Side-chain replacements in a nanobody directed at a Bacteroidota response regulator

The site on this Bacteroidota response regulator posed a problem of mixed chemistry. Its helices and adjoining loops placed aliphatic side chains and a proline among acids and amides, so a binder had to cover nonpolar surface while still offering hydrogen bonds to the polar groups it buried.

Target sequence: MKKIAVLDDDLVVLEILEVALGNLYEVKLFDHPNKLISYLDNELPDLIVMDYLLHEKNGDLISKQIKENPVTNHIPIIMFSASILKPEIIENSKCDAYIAKPFDLAELENTIAHHLQNHS

Starting nanobody sequence: EVQLVESGGGLVQAGGSLRLSCAASGFTFIIVWATWYRQAPGKEREWVAAIMSSGRTKYADSVKGRFTISRDNSKNTVYLQMNSLKPEDTAVYYCNVLVQDEDGNYGAYWGQGTQVTVSS

Predicted starting complex, target first:
């Protein structure tokens, strides 16, 4: 079963995603970047879903660092945002896909499935 | 000021060894992830070795078995032991680190680079 790591400081979003994805995937929830970073030290998920406007103000930095780290750079990253983002910000994050909030669960599930097919 | 200080480069004959150091100074912070990169003239910068805070490592195929990355958290220092050096290893070597300060904020920094020249 594929493992999905989800990083979002909104506990309601985390709960929604756990319910929506938990039947298809092993879902690991993180409400703070520190916990995701510590997790990546020991385990590698098959895909990461993370909020751009994290609380701690570093969502694009964390996404970029994961993509630039040779240990983690193979992991697909789907970014969420409730804000309209300039294309430069999305590009600098190095994320593989971007989904606006409020999100369509079917769009999210299809995006996840698409990026997992290209990753083993 | 936050600075990464690289040292240990120099001229060495093929088959020889060098040990590079990357020491972080300035603020009180913890190195979370570290990656050594290299850039030969006319080529793109490429990673060679990475180490996670857990001690987990990864090496580029071209250096695997010859280079060893390590860290000393008490000294905020990352090392690259380079053995069995080849002329193809000639490059400027850079360290890149993800750090966390005492407030829990993340930052990414590059060293200035140290020249390694391997003569045949």
């Amino acid at each position: 079963m594929k493992k999905i790591a989800v990083l979002d400081d909104d506990l309601v979003v985390l709960e929604i995603l756990e319910v929506a994805l938990g039947n298809l995937y092993e879902v690991k929830l993180f409400d703070h970047p520190n916990k995701l970073i510590s997790y990546l030290d020991n385990e590698l998920p098959d895909l990461i879903v993370m909020d751009y406007l994290l609380h701690e103000k570093n969502g694009d930095l964390i996404s970029k660092q994961i993509k630039e780290n040779p240990v983690t750079n193979h992991i697909p990253i789907i970014m969420f945002s409730a804000s309209i983002l300039k294309p430069e910000i999305i590009e600098n994050s190095k994320c593989d896909a971007y989904i606006a909030k409020p999100f369509d669960l079917a769009e999210l599930e299809n995006t996840i499935a698409h990026h997992l097919q290209n990753h083993s | 000021e936050v600075q990464l200080v690289e040292s240990g480069g120099g001229l060495v004959q093929a088959g020889g060894s060098l040990r590079l150091s990357c020491a972080a100074s300035g603020f009180t912070f913890i190195i979370v992830w570290a990656t050594w990169y290299r850039q030969a003239p006319g080529k793109e910068r490429e990673w060679v070795a990475a180490i996670m805070s857990s001690g987990r490592t990864k090496y580029a195929d071209s250096v695997k078995g010859r280079f060893t990355i390590s860290r000393d958290n008490s000294k905020n220092t990352v090392y690259l032991q380079m053995n069995s050096l080849k002329p193809e290893d000639t490059a400027v070597y850079y360290c890149n680190v993800l750090v966390q300060d005492e407030d829990g904020n993340y930052g990414a920094y590059w060293g200035q680079g140290t020249q390694v020249t391997v003569s045949s």

All structures, and all judgments of whether binding rose, fell or held, were computed rather than measured. Residues are numbered sequentially along each chain, without an antibody numbering scheme.

In the starting model, the binder's CDR1 lay against the target's helices, CDR2 reached from Asp41 to the target loop at Pro70 and Val71, and CDR3 met the target around Asn34 and Gln65. Each mutant was built on the best design so far and compared with it.

As a variant of the starting design, S54T was predicted to be about as effective a binder. Like serine, threonine at this CDR2 position packed against target Asp41 and hydrogen-bonded to its backbone. The added methyl group appeared to be tolerated without contributing anything, and Ser54 was retained.

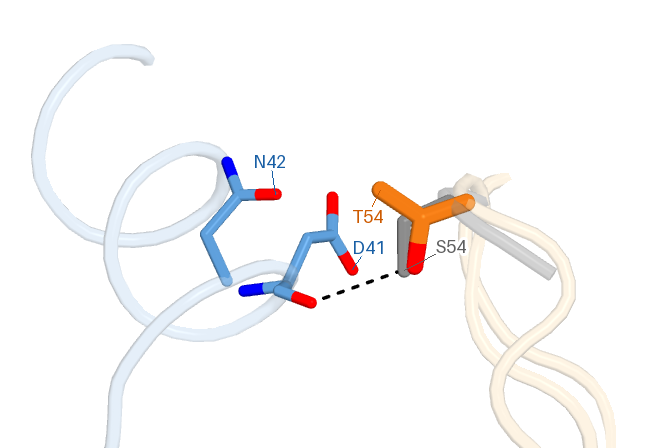
S54T is shown with target Asp41 and Asn42, with the old side chain in gray, the new one in orange and target residues in blue. Each close-up shows one of several predicted models, with close polar atoms joined by dashes; the text goes by what most predictions agree on, which may be fewer bonds.

For K58G, the computed binding was greatly weakened. The binder's Lys58, in CDR2, had lain across target Pro70 and Val71 and donated a hydrogen bond to the Pro70 backbone. Glycine only grazed Val71. Removing both the hydrocarbon stem and the terminal amine probably left this loop poorly held, and the replacement was dropped.

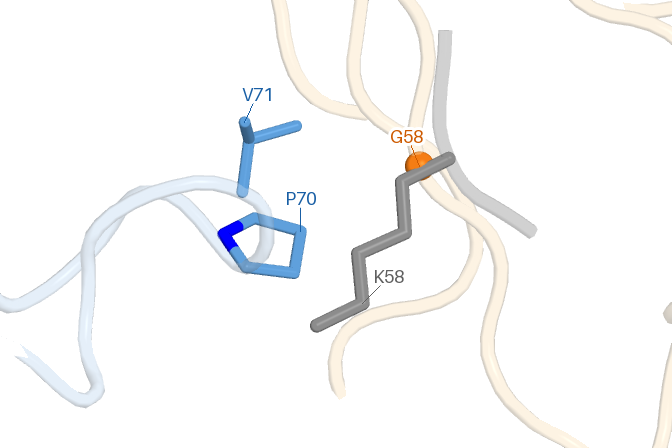
The K58G replacement is shown beside target Pro70 and Val71.

Once K58N and V99I were introduced, the modelled interaction weakened sharply, and neither was kept. The binder's Asn58 preserved the hydrogen bond and the packing on the target loop, while position 99 in CDR3 made no lasting contact as either valine or isoleucine. The contacts therefore did not explain the loss, although lysine's length or charge may have mattered.

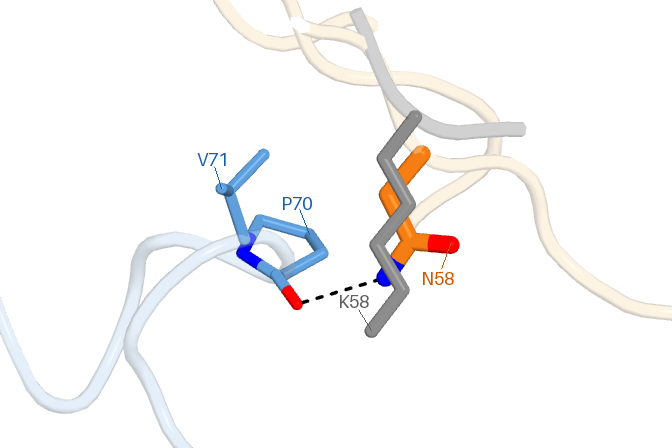
K58N is shown with Pro70 and Val71 of the target.

The mutant carrying S54H and N105E was classified as roughly neutral for predicted affinity. The binder's His54 still packed on target Asp41 but gave up the hydrogen bond to its backbone, suggesting that this bond was dispensable. In CDR3, position 105 merely exchanged a glancing contact with target Glu56 for one with Lys57. The starting design remained in place.

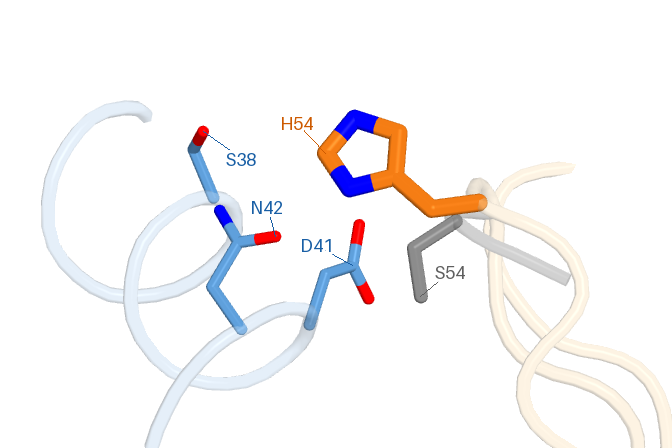
S54H is shown near target Ser38, Asp41 and Asn42.

By the model's reckoning, the Q100L and N105H variant was about as good a binder as the best design so far. Leucine at CDR3 position 100 could not reproduce glutamine's hydrogen bond to target Asn34, whereas the binder's His105 formed a new one to target Glu56. These changes may have offset each other, or both may have been minor. Neither was adopted.

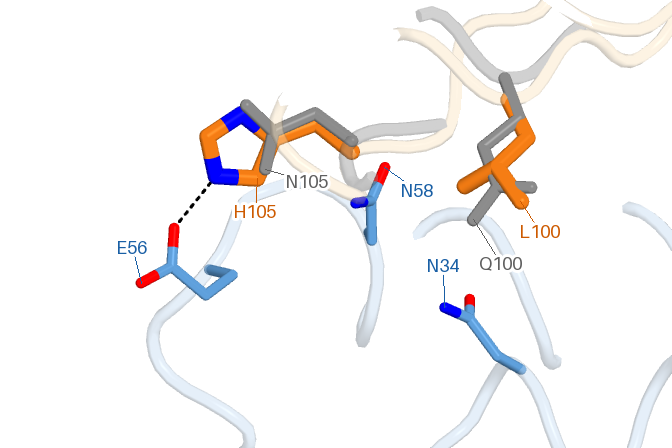
N105H and Q100L are shown with target Asn34, Glu56 and Asn58.

The variant combining N96D and G104E, both in CDR3, was also predicted to be a comparably effective binder and was set aside. The binder's Glu104 packed on and hydrogen-bonded to target Asn34, which glycine had scarcely reached. Its Asp96, however, brought a negative charge close to target Glu68, and that repulsion may have cancelled any benefit.

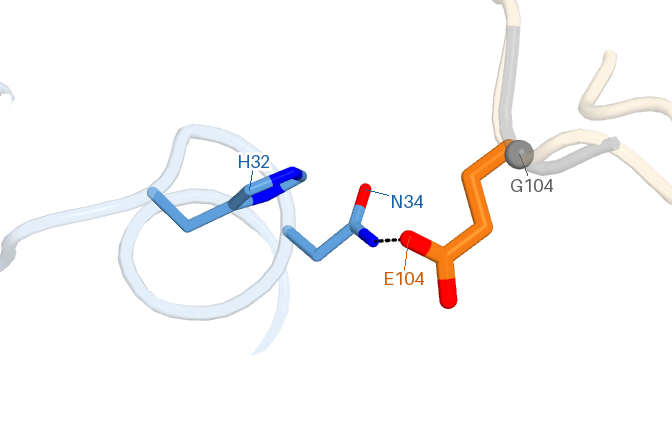
G104E is shown beside target His32 and Asn34.

With A50S and N96S, computed binding fell far below that of the best design so far, and the pair was discarded. The binder's Ala50, in CDR2, had packed on target Pro70, while its Asn96 had only brushed Gln65. The mutant could not be placed reliably on the target. A hydroxyl may be unwelcome against the nonpolar proline ring, but the two replacements were not separated.

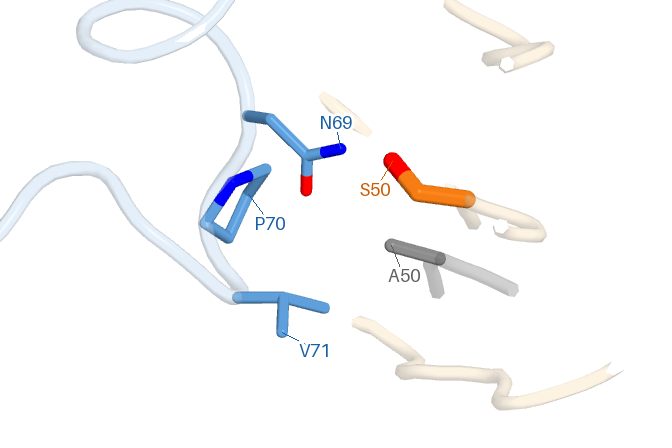
A50S is shown with target Asn69, Pro70 and Val71.

Once L98F was introduced, the modelled interaction strengthened. Leucine at this CDR3 position had packed only on target Gln65, whereas phenylalanine also reached Ile37, and the backbone of binder Ser53 gained a hydrogen bond to target Asp41. The binder's Tyr37 lost its hydrogen bond to the target's Glu68 backbone, and its Tyr106 no longer packed on Asn34. Fuller coverage of the helical surface by the aromatic ring plausibly outweighed these losses. This mutant became the best design so far.

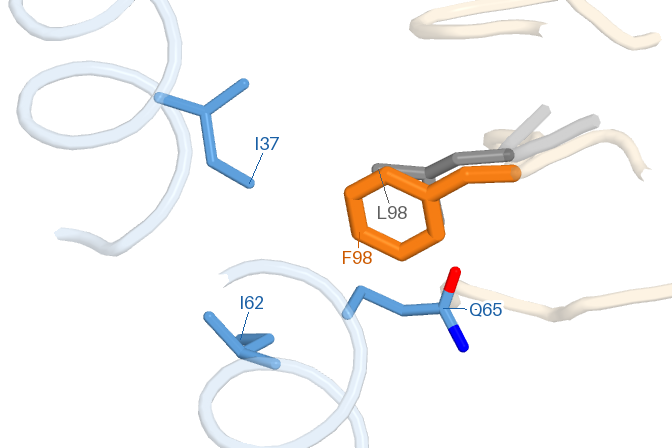
L98F is shown against target Ile37, Ile62 and Gln65.

The mutant with M52N and F98L was classified as strongly reducing predicted affinity and was not kept. Reverting to leucine gave up the contact with target Ile37, though binder Tyr37 recovered its hydrogen bond. In CDR2, Asn52 hydrogen-bonded to the target's Asp41 backbone but lacked methionine's packing on Val71. The binder also lost the Ser53 backbone bond and the Ser54 contacts with Asp41. Because the drop exceeded the earlier gain from L98F, the shorter, polar residue at position 52 probably contributed.

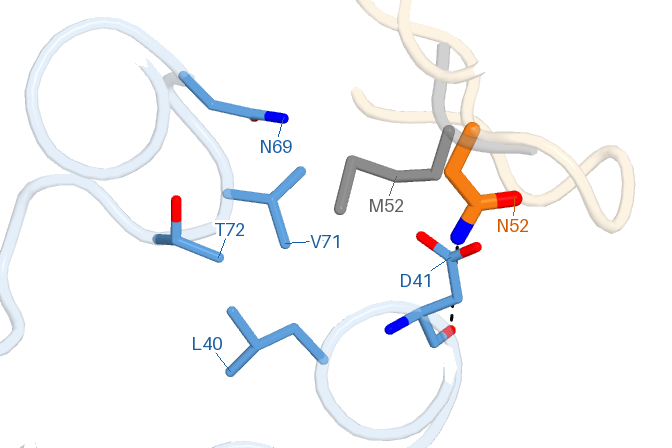
M52N is shown with target Leu40, Asp41, Asn69, Val71 and Thr72.

By the model's reckoning, the S53G and Q100R variant was a stronger binder, and both replacements were carried forward. In CDR2, Gly53 kept the backbone hydrogen bond to target Asp41 but lost the one made by serine's hydroxyl, and binder Met52 stopped packing on that aspartate. Arg100 only skimmed target Asn34, to which glutamine had hydrogen-bonded. These contacts did not account for the gain. Arginine's charge may have suited the acidic target, or glycine may have eased the loop's conformation.

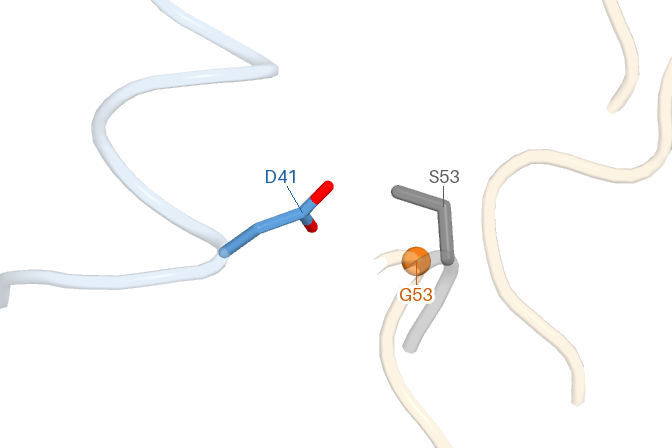
S53G is shown beside Asp41 of the target.

As a variant of this design, the combination of W33M and R56S was predicted to be a far weaker binder. Trp33, in CDR1, had packed on target Ile37, Leu40, Gln65, Ile66 and Asn69 and hydrogen-bonded to Asp41. Arg56, in CDR2, had by this stage come to rest on target Asn42, hydrogen-bonding to its backbone. No dependable arrangement of the complex emerged, and the pair was rejected. Methionine offers neither the broad face nor the NH of an indole, but the loss of arginine could also have contributed.

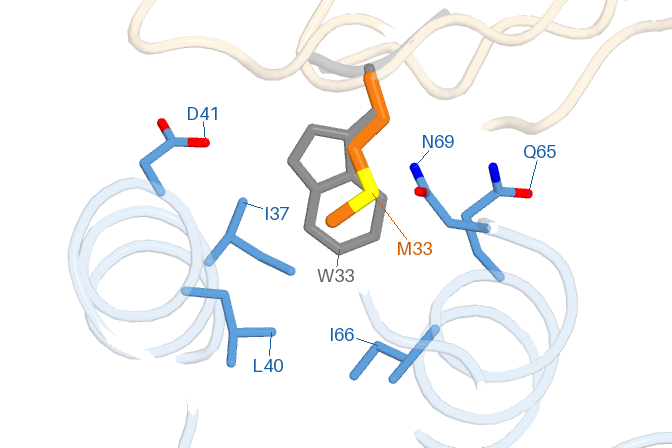
W33M is shown among target Ile37, Leu40, Asp41, Gln65, Ile66 and Asn69.

For V32A together with K58G, computed binding was greatly weakened, and the mutant was discarded. In CDR1, Ala32 made only faint contact with target Ile37 and Asp41, and binder Met52 regained its packing on Asp41. Gly58 again surrendered the hydrogen bond and packing at the target's Pro70 loop. Since K58G alone had already caused a large predicted loss, it was the likelier cause.

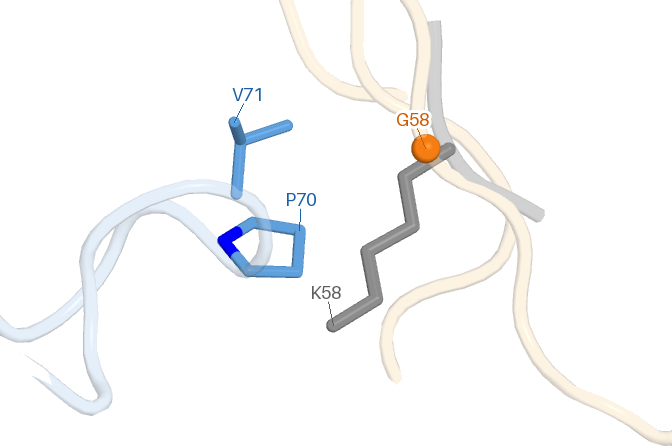
K58G is shown at the target loop containing Pro70 and Val71.

Once V32A and G104A were introduced, the modelled interaction strengthened, giving a new best design so far. Neither alanine made substantial contact: Ala32 grazed target Ile37, as valine had, and Ala104 grazed His32 and Asn34. Elsewhere, binder Met52 packed on target Asp41 again, and binder Tyr106 gained a hydrogen bond to the Asn34 backbone. The benefit may thus have come from better seating of the loops, although it could not be assigned to either replacement.

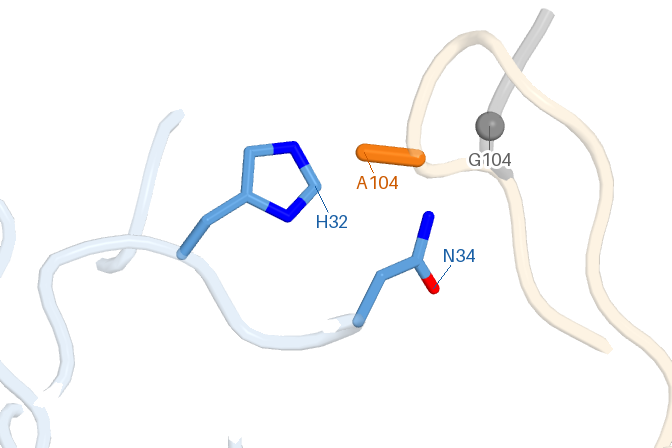
G104A is shown near target His32 and Asn34.

The mutant carrying K58M and G107E was classified as reducing predicted affinity and was not retained. The binder's Met58 preserved the packing on target Pro70 and Val71 but could not hydrogen-bond as lysine had. In CDR3, Glu107 remained at the fringe of target Leu61. Binder Phe98 gained contact with target Ile62, but Thr35 left Pro70, Met52 left Asp41, and Tyr106 lost its bond to the Asn34 backbone. The result suggested that a long nonpolar chain only partly substituted for lysine, though the added glutamate may have shared in the loss.

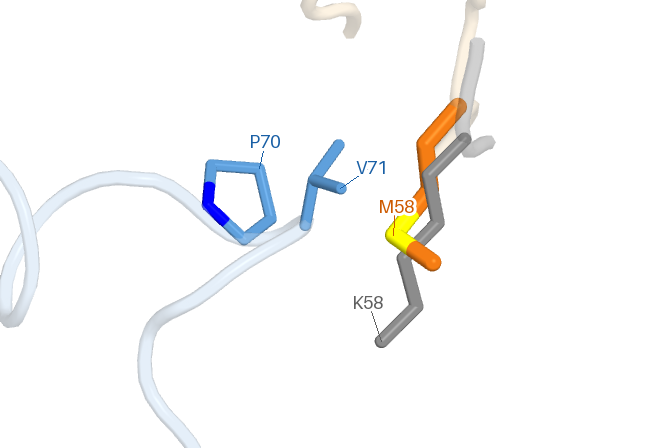
K58M is shown against target Pro70 and Val71.

By the model's reckoning, the G53L and Y106P variant was a much weaker binder, and it was dropped. The binder's Leu53 kept the backbone hydrogen bond to target Asp41, although Met52 lost its packing there. Tyr106, in CDR3, had covered target Pro33, Asn34, Ile37 and Ile62 and hydrogen-bonded to both the side chain and backbone of Asn34. Proline retained only the Ile62 contact. A new hydrogen bond from binder Arg100 to target Ser38 did not compensate, and loss of the phenolic ring seemed the likelier cause.

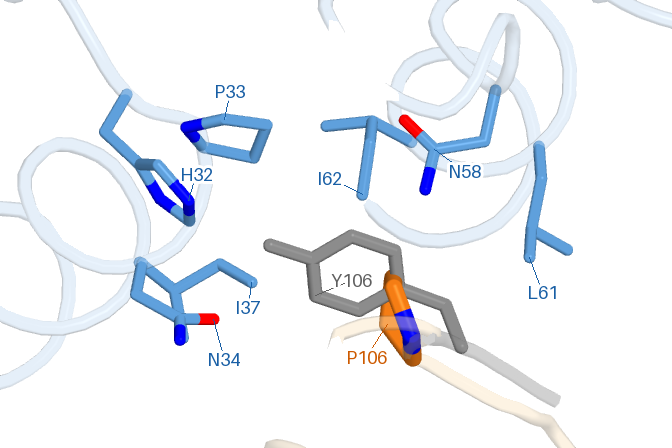
Y106P is shown with target His32, Pro33, Asn34, Ile37, Asn58, Leu61 and Ile62.

As a variant of the best design so far, W33T was predicted to be a far weaker binder, and its position on the target could not be established with confidence. Threonine was presumably too small to span the target surface from Ile37 to Asn69 while also reaching Asp41, as the indole had. This single replacement showed how heavily the modelled complex depended on the binder's Trp33, which was retained.

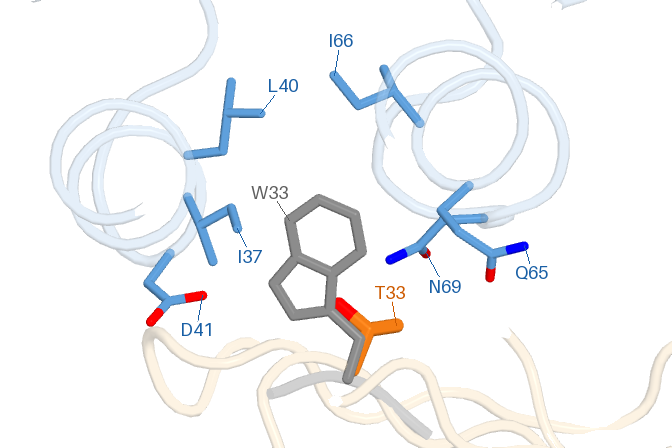
W33T is shown laid onto the earlier design's pose, with target Ile37, Leu40, Asp41, Gln65, Ile66 and Asn69.

The best design overall carried V32A, S53G, L98F, Q100R and G104A. It was predicted to bind far better than the starting nanobody, and its interface was modelled with confidence.

Final nanobody sequence: EVQLVESGGGLVQAGGSLRLSCAASGFTFIIAWATWYRQAPGKEREWVAAIMGSGRTKYADSVKGRFTISRDNSKNTVYLQMNSLKPEDTAVYYCNVFVRDEDANYGAYWGQGTQVTVSS

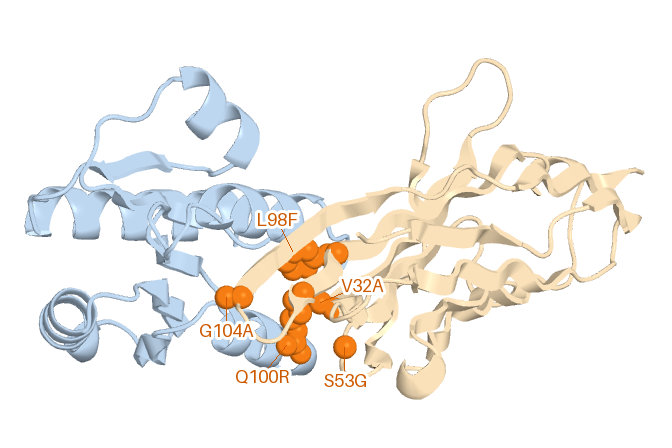
The whole final complex is shown with the target in pale blue, the binder in pale orange and side chains that differ from the start as orange spheres.

For this target, the predictions favored aromatic side chains over the helical surface around Ile37. On the binder, these were tryptophan at position 33, with a hydrogen bond to target Asp41; phenylalanine at 98, spanning Ile37 and Gln65; and tyrosine at 106, combining packing with hydrogen bonds to Asn34. At the target's Pro70 and Val71 loop, they favored lysine at binder position 58, a long chain ending in a charged donor, supported by nonpolar Ala50 and Met52 and flanked by Thr35 and Trp47. Binder Arg56 engaged target Asn42, and Arg100 ultimately packed on Asn34 and Ile37. Small residues at binder positions 32, 53 and 104 accompanied predicted gains, though only in paired replacements, while positions 54 and 105 appeared tolerant.

The predictions argued most directly against shrinking the binder's Trp33 or removing the side chain of Lys58. With less certainty, they disfavored other substitutes for that lysine, polar residues at binder positions 50 and 52, and loss of the Tyr106 ring.